Fitting a minibinder to a hemerythrin-like protein from Paraburkholderia

The binder covers a helical surface on a hemerythrin-like domain-containing protein from Paraburkholderia, where arginines and glutamates lie beside an isoleucine and a proline. It is a 63-residue minibinder that meets this surface mainly through its second and third helices. All structures and binding effects here come from computation, and none from measurement.

Target sequence: MSFTDTLRHDHEAIFKLLDECQKLGISSEEGKKKLVQARALVQAHLKREDTQLYPVMQRHEETRELGAMYSTEMRHITADVNGFFDAYANGGSGLDYARHLGRTISQLRQRMTREEIRLYPAFANYCE

Starting binder: SREEAVATLRDLLGDFADDFIEVISQMPRPSALKNARFVRRRMGFSDRQARLFDRAVERILSQ

Predicted structure:
């Protein structure tokens, strides 16, 4: 299984976990535990990209510019995602949580689809 | 025709279509087909959409 295949598997696991967060809400103990799990998985995934994906793309002329562009965009997305997790780390309004989580899922789905269509194939073609 | 295949991919992939077409056009055919299968799975196409997608991809790759 290639490195980029493992990143695609991360995406599937992340969305499954976030969907569970959405179903459980922030008021239940199970929902709060699920959010802790989701935060850990998302942050670990983003760190794998920062340490094992973008630095490798930097070393290859064919992917250097693409990797730089995607890494720069990811800083904004990471800030928004961390802001969501920080805002509800200690609970909060169930309605505000549902709305904010929905926006966060949408943002991640858009980004992760772009990664699977553009970024990961470029890595696989030139860096693996 | 190629133009019809591009229009089909734009209908199926929306804003992702131009990037997808550029990517598969720049890689060897086996790699392009593998990538297309990942994209089809990610998008969650119906059986009909998947057949249209696969035919459009083959048209793009056949030149």
């Amino acid at each position: 299984m290639s490195f980029t295949d493992t990143l695609r598997h991360d995406h599937e696991a992340i969305f499954k976990l976030l969907d569970e967060c959405q179903k459980l809400g922030i008021s239940s103990e199970e929902g709060k535990k699920k959010l802790v799990q989701a935060r850990a998985l998302v942050q670990a995934h983003l760190k794998r990209e920062d340490t094992q994906l973008y630095p490798v793309m930097q070393r290859h002329e064919e992917t250097r510019e693409l990797g730089a562009m995607y890494s720069t965009e990811m800083r904004h997305i990471t800030a928004d995602v961390n802001g969501f997790f920080d805002a509800y780390a200690n609970g909060g309004s169930g309605l505000d949580y549902a709305r904010h989580l929905g926006r966060t899922i949408s943002q991640l789905r858009q980004r992760m689809t772009r990664e699977e269509i553009r970024l990961y194939p470029a890595f696989a073609n030139y860096c693996e | 025709s190629r133009e019809e295949a591009v229009a089909t991919l734009r209908d199926l992939l929306g804003d992702f279509a131009d990037d997808f077409i550029e990517v598969i056009s720049q890689m060897p055919r086996p790699s392009a087909l593998k990538n297309a299968r990942f994209v089809r799975r990610r998008m969650g196409f119906s059986d009909r959409q998947a057949r249209l997608f696969d035919r459009a991809v083959e048209r793009i790759l056949s030149q």

Each mutant is made from the template, the best design so far, and compared with it. Replaced residues always belong to the binder, and the residues they touch belong to the target.

In the starting design, Phe16 and Asp19 of helix 2 rest against the target, the first on Thr113, Arg114 and Ile117, the second on Arg118. Pro28, in the following loop, grazes Asn125. How should F16T/D19K/P28L rank against the template?

Prediction: Far below it, with no reliable bound arrangement. Losing a broad ring and bringing a positive charge near the target's arginines could both hurt, but the three effects cannot be separated.

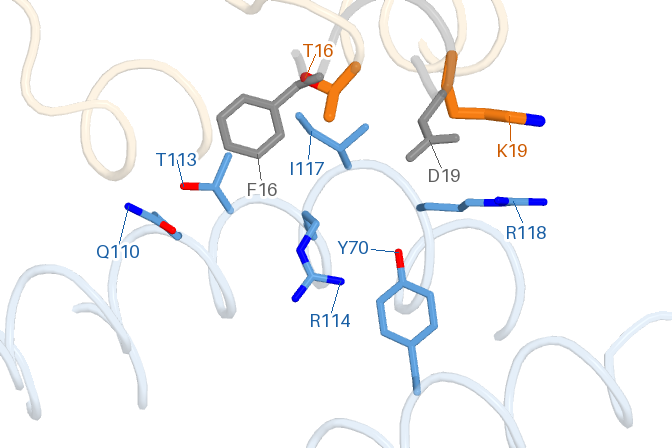
F16T and D19K near target Thr113, Arg114, Ile117 and Arg118, with old side chains gray, new ones orange and target residues blue. Each close-up shows one of several predicted models, with close polar atoms joined by dashes; the description keeps to bonds found in a majority of the models.

Glu22 forms a salt bridge with Arg118, Val23 lies against Arg118 and Pro121, and Asn35 of helix 3 touches Pro121. Which binds more tightly, E22D/V23E/N35W or the template?

Prediction: The template, by a wide margin. The mutant finds no dependable position. A shorter acid, a charge in place of valine and a bulky ring are all possible causes.

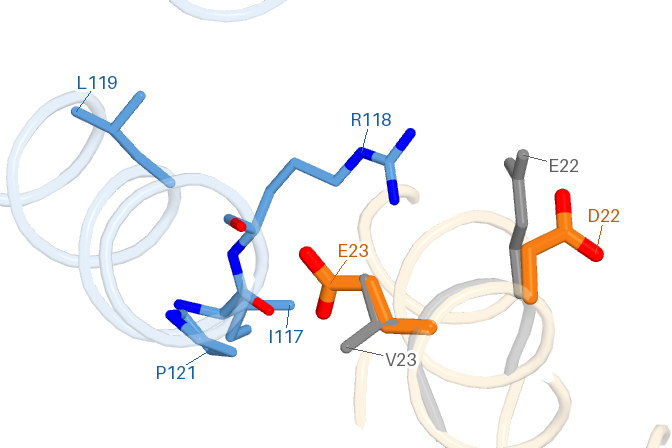
V23E and E22D laid onto the earlier pose, near target Ile117, Arg118 and Pro121.

Besides Val23 at Arg118 and Pro121, the binder has Gln26 brushing Asn125 and Tyr126, and Phe38 leaning on Arg8. Would V23L/Q26A/F38S hold the target more firmly?

Prediction: No, much less firmly, and its placement is uncertain. Leucine may crowd position 23, while serine gives up the ring that covered Arg8.

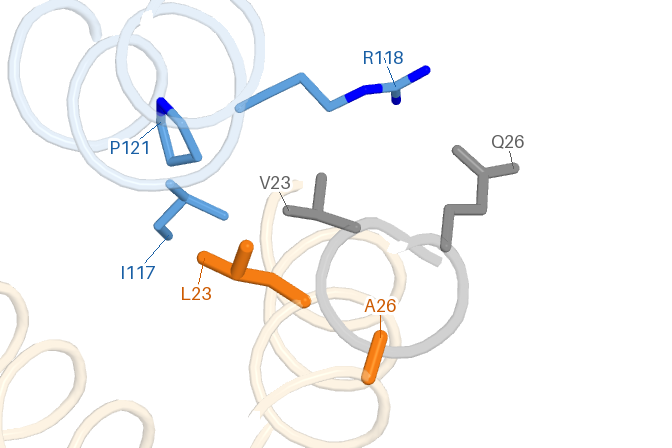
V23L and Q26A near target Ile117, Arg118 and Pro121.

Asn35 touches Pro121 but makes no hydrogen bond to the target. Where should N35Q, longer by one carbon, rank?

Prediction: Above the template, which it replaces. Gln35 keeps the Pro121 contact and hydrogen-bonds to Arg8 and the backbone of Glu116 and Ile117. The extra length apparently brings the amide within reach of these partners, outweighing the loss of binder Glu22's salt bridge to Arg118.

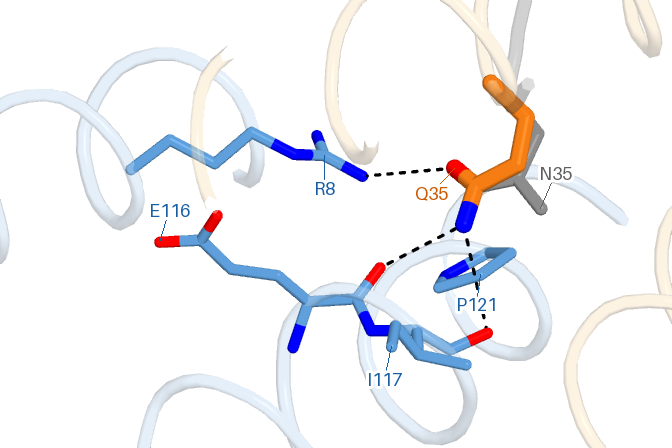
N35Q with target Arg8, Glu116, Ile117 and Pro121.

Phe16 now spreads across Gln110, Thr113, Arg114 and Ile117. Between F16K and the template, which is the tighter binder?

Prediction: The template. Lys16 hydrogen-bonds to Gln110 and still touches Thr113 and Ile117, but loses Arg114. A thin, positive side chain is probably a poor substitute for a flat ring beside an arginine.

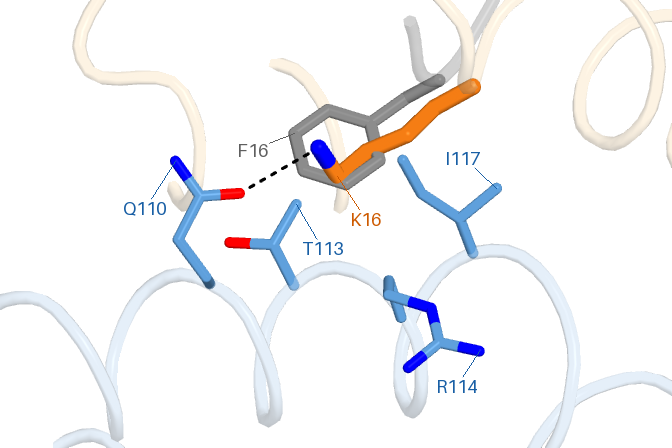
F16K with target Gln110, Thr113, Arg114 and Ile117.

Met27, in the loop between helices 2 and 3, lies against Pro121, and Phe38 against Arg8. Would M27I/F38Y give a firmer hold?

Prediction: No, a far weaker one, with no trustworthy complex. Isoleucine branches close to the backbone and tyrosine adds a hydroxyl, but this pair alone cannot show which change matters.

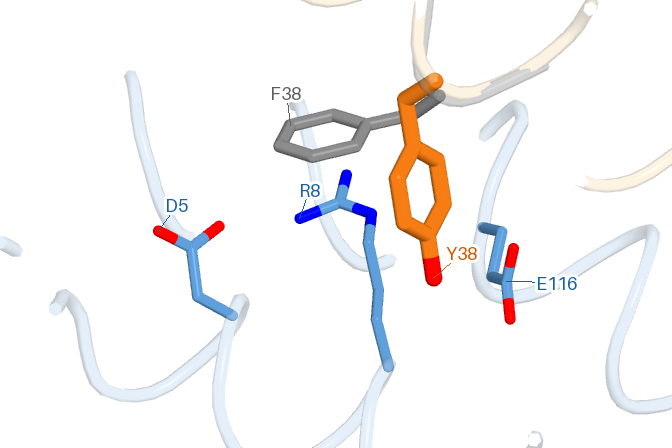
F38Y laid onto the earlier pose, near target Asp5, Arg8 and Glu116.

Gln35 bonds to Arg8 and the target backbone, while Phe38 covers Arg8 from the next helical turn. How should Q35L/F38H rank?

Prediction: Far below the template. Leu35 retains only the Pro121 contact. His38 touches Arg8 and hydrogen-bonds to Glu116, and binder Glu22 regains its salt bridge, though binder Arg42 fits less closely against Glu116. The likeliest cost is that leucine cannot make glutamine's hydrogen bonds.

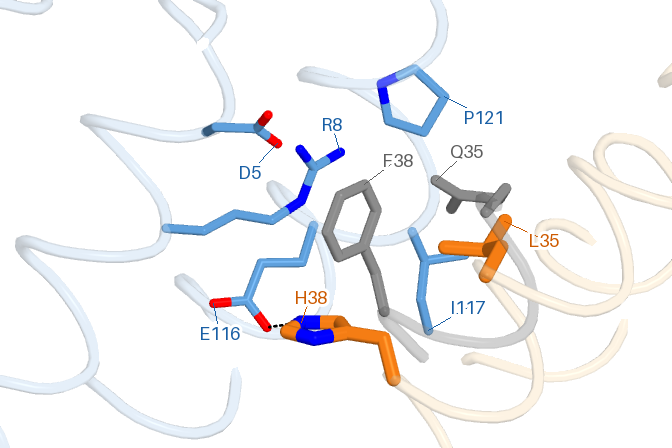
Q35L and F38H with target Arg8, Glu116, Ile117 and Pro121.

Val23 sits against Pro121 in the current template. Which binds more tightly, that design or V23A?

Prediction: Neither; they look equivalent, so the template stays. Ala23 touches Arg118 instead. On helix 2, Asp19 gains a salt bridge to Arg114, Phe20 meets Ile117 and Glu22 meets Arg118. Helix 3 loses the links from Gln35 to Arg8, Val39 to Ile117 and Arg41 to Glu12. These gains and losses seem to cancel.

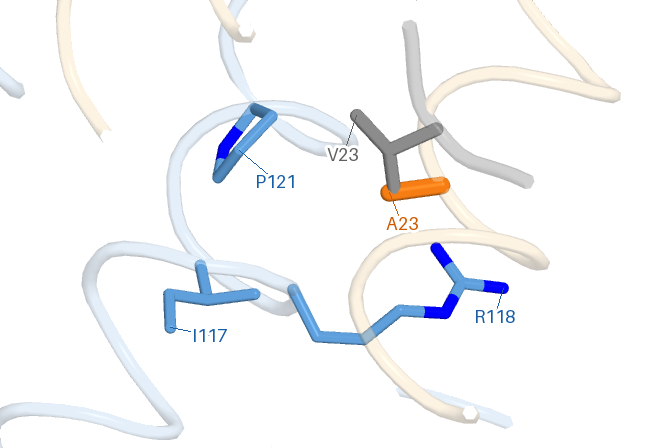
V23A with target Ile117, Arg118 and Pro121.

Phe16 covers the patch from Gln110 to Ile117, and Arg41 of helix 3 pairs with Glu12. Would F16N/R41F grip more firmly?

Prediction: No, less firmly. Asn16 reaches only Ile117, and Phe41 touches Glu12 without a salt bridge. Either the reduced coverage or the lost charge pair could be responsible.

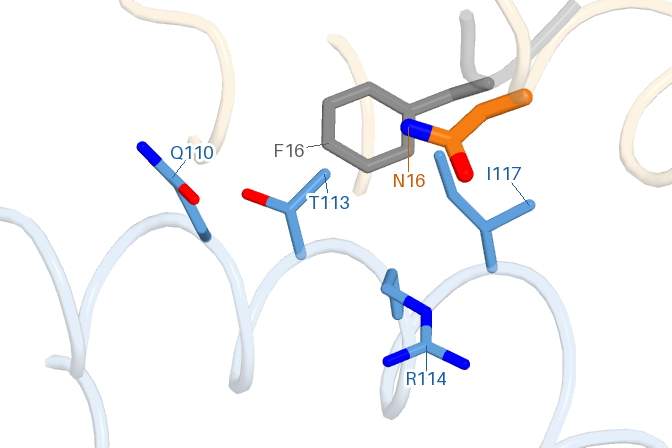
F16N with target Gln110, Thr113, Arg114 and Ile117.

Val23 touches Pro121, Gln35 bonds to Arg8 and the target backbone, and Val39 of helix 3 rests on Ile117. Where should V23I/Q35V/V39T fall relative to the template?

Prediction: Far below, without a credible binding position. Valine cannot supply the hydrogen bonds at 35, although added bulk at 23 or a hydroxyl beside Ile117 may also contribute.

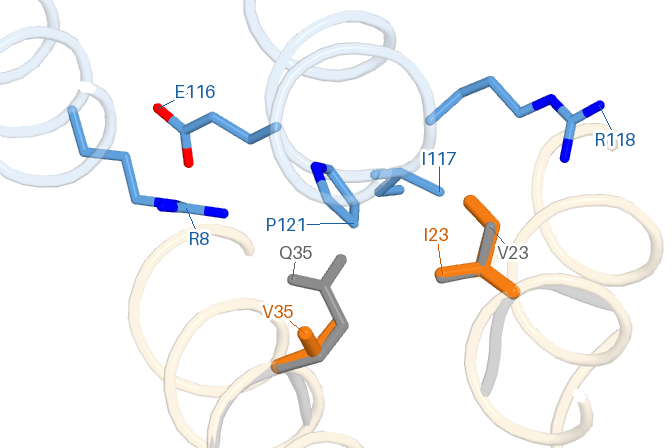
Q35V and V23I laid onto the earlier pose, near target Arg8, Glu116, Ile117, Arg118 and Pro121.

Near Gln35 and its hydrogen bonds, binder Arg42 touches Thr113 and pairs with Glu116, close to the like charge of target Arg109. Does Q35N/R42K or the template bind more tightly?

Prediction: The template. Lys42 keeps the Thr113 contact and the salt bridge, but Asn35 merely touches Pro121. Binder Asp19 gains salt bridges to Arg114 and Arg118, and Phe20 meets Ile117. The deficit probably comes from shortening residue 35, in line with the earlier N35Q result.

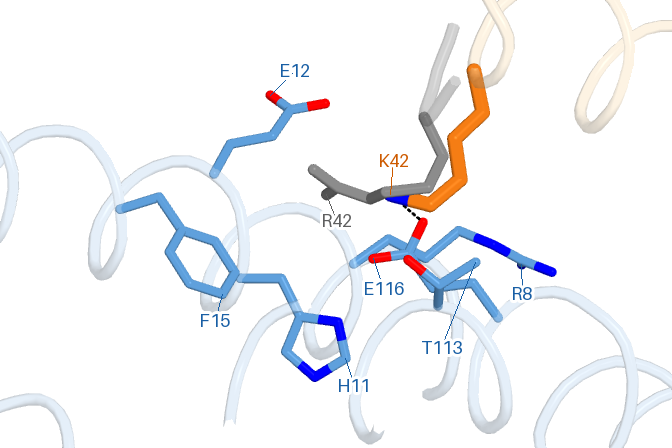
R42K with target Arg8, Glu12, Thr113 and Glu116.

Take the same two residues, Gln35 at the target backbone and Arg42 at Glu116. Would Q35W/R42K hold on more firmly?

Prediction: No, much less firmly, and no convincing complex emerges. Since Lys42 could form its salt bridge in the previous mutant, suspicion falls on tryptophan, which may be too large here.

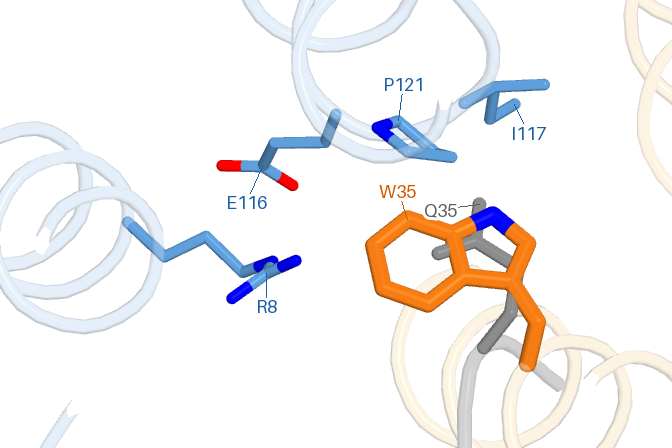
Q35W with target Arg8, Glu116, Ile117 and Pro121.

Val23 meets Pro121 and Phe38 meets Arg8, whereas Phe53 in helix 4 has no lasting contact with the target. How should V23A/F38Y/F53H rank?

Prediction: Above the template, and all three replacements are carried forward. Tyr38 stays against Arg8 and adds a hydrogen bond to Glu116, while His53 remains off the interface. Ala23 touches Arg118, and helix 2 gains the same contacts as with V23A alone. Gln35 loses its bond to Arg8 and Arg41 its bridge to Glu12, but Arg42 is no longer close to target Arg109. Because V23A alone changed little, tyrosine is a plausible source of the gain, though His53 or the combination may matter.

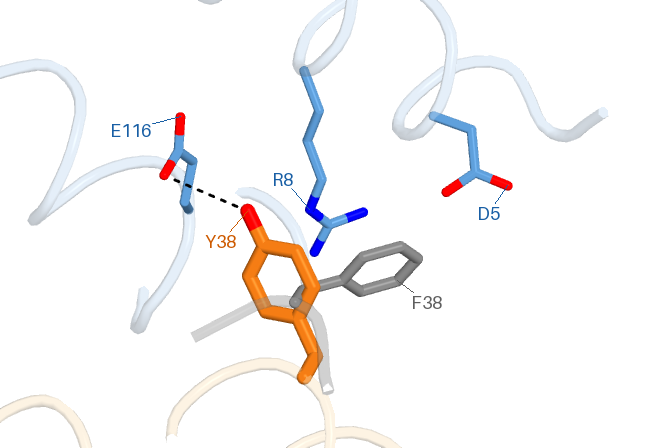
F38Y with target Asp5, Arg8 and Glu116.

Met27 still lies against Pro121 in this new template. Which is the tighter binder, M27I or the template?

Prediction: The template, by far. The mutant cannot be placed reliably, so there are no contacts to explain the drop. Perhaps the branched side chain fits these surroundings less easily than flexible methionine. This replacement may also account for the M27I/F38Y result.

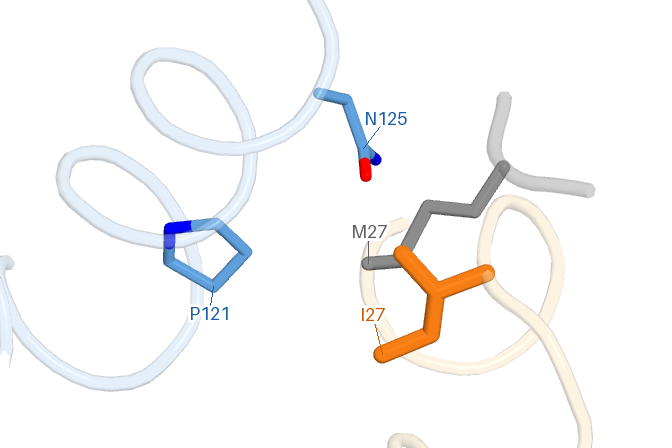
M27I with target Pro121 and Asn125.

Asp15, in the loop before helix 2, only just reaches Gln110. Would the longer acid of D15E give a firmer hold?

Prediction: No, about as firm as before, and the template is unchanged. Glu15 lies against Gln110 and hydrogen-bonds to it. Such a bond at the rim may do little more than replace bonds to water.

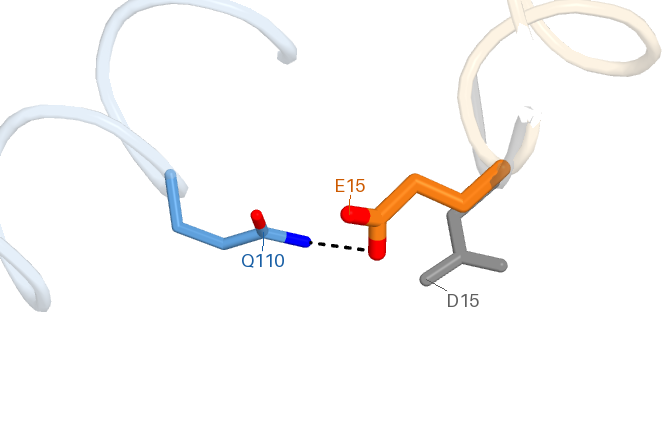
D15E with target Gln110.

Met27 touches Pro121, and Met43 of helix 3 skims Thr113 and Ile117. Where should M27I/M43F rank?

Prediction: Above the template, and both replacements are kept. Phe43 settles against Thr113 and Ile117, and Ile27 meets Asn125. Binder Pro28 also reaches Asn125, and Ser31 hydrogen-bonds to it, while the backbone of Gln26 loses its bond there. M27I alone fared very poorly on the same template, so Phe43 makes the difference, perhaps by filling a gap and reseating the binder. Whether Ile27 adds anything is unknown, as M43F is never tried alone.

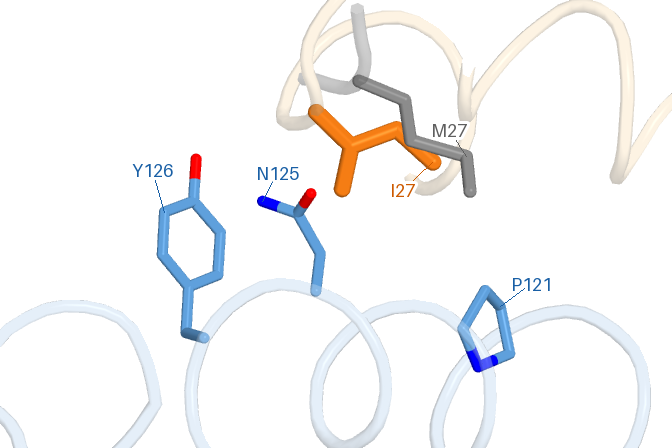
M27I with target Pro121, Asn125 and Tyr126.

Ala23 now sits against Arg118, and Ile27 against Asn125. Does A23W/I27L or the template bind more tightly?

Prediction: The template, by a large margin, with the mutant's position unresolved. Tryptophan probably needs more room than alanine's site offers, though position 27 has also proved sensitive.

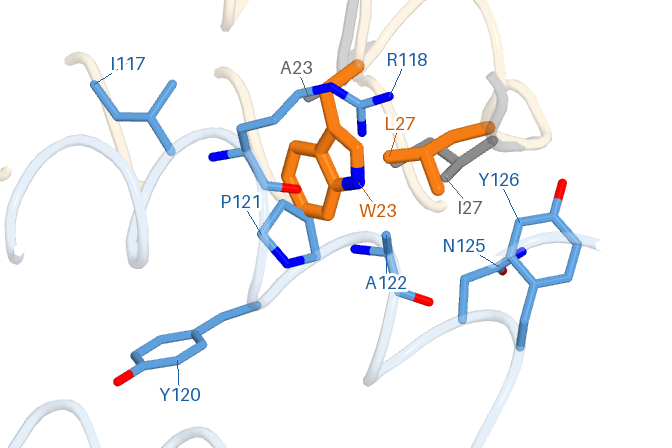
A23W and I27L laid onto the earlier pose, near target Arg118, Pro121, Asn125 and Tyr126.

Phe16 continues to span Gln110, Thr113, Arg114 and Ile117. Would F16Y strengthen the hold?

Prediction: No, it stays about the same, and phenylalanine is retained. Tyr16 lies against Thr113 and Arg114, with no new hydrogen bond. Keeping the ring seems to be enough, even with less contact at Gln110 and Ile117.

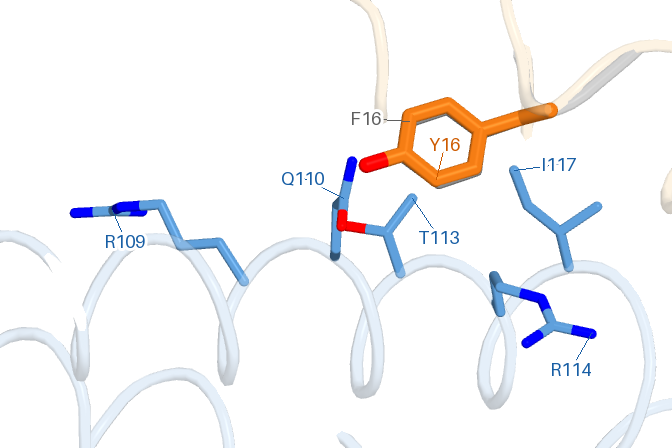
F16Y with target Gln110, Thr113, Arg114 and Ile117.

Unlike Phe16 on its patch, Glu3 in helix 1 and Arg59 in helix 4 make no sustained contact with the target. How should E3A/F16Y/R59E rank?

Prediction: Level with the template, which stays. Tyr16 touches Thr113, Arg114 and Ile117. Ala3 and Glu59 remain off the interface, which probably explains why the result matches F16Y alone.

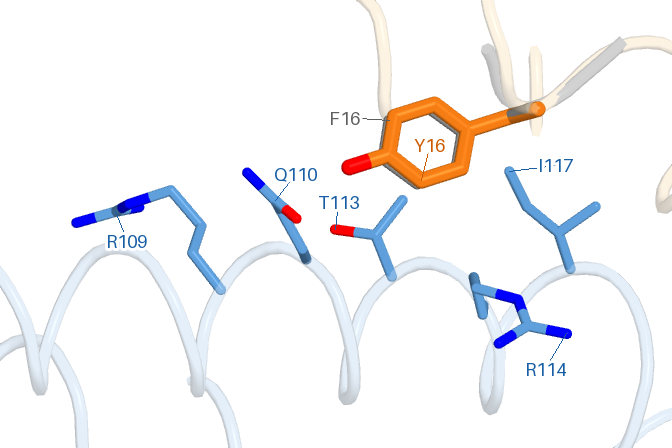
F16Y with target Arg109, Gln110, Thr113, Arg114 and Ile117.

The best design overall is the M27I/M43F mutant, which differs from the start by V23A/M27I/N35Q/F38Y/M43F/F53H. It is predicted to bind far better than the starting design, and its interface is modelled with confidence.

Final binder: SREEAVATLRDLLGDFADDFIEAISQIPRPSALKQARYVRRRFGFSDRQARLHDRAVERILSQ

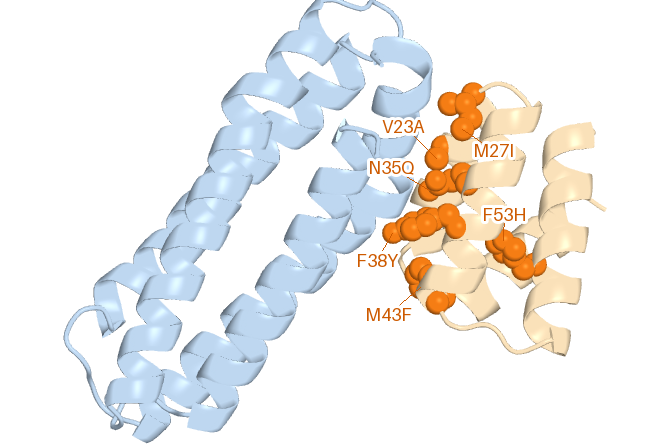
The final complex, with the target pale blue, the binder pale orange and side chains that differ from the start as orange spheres.

What does this target want from a binder? The predictions favor aromatic cover around target Thr113 and Ile117, supplied by phenylalanine or tyrosine at binder position 16 and phenylalanine at 20 and 43. At 35 they favor glutamine, long enough to bond to the backbone of Glu116 and Ile117 while touching Pro121. Tyrosine at 38 suits target Arg8 and Glu116, although it is never tested alone. Opposite charges complete the modelled interface, with binder Asp19 and Glu22 facing Arg114 and Arg118, and binder Arg42 facing Glu116. At the far end, binder Ile27, Pro28 and Ser31 gather around target Asn125.

The predictions argue against lysine or small polar residues at 16, and against shorter, nonpolar or bulky substitutes for Gln35. Position 23 is best kept to alanine or valine, as every larger residue there comes in a mutant predicted to bind much worse, though always alongside other replacements. Isoleucine at 27 is favored only in company with Phe43.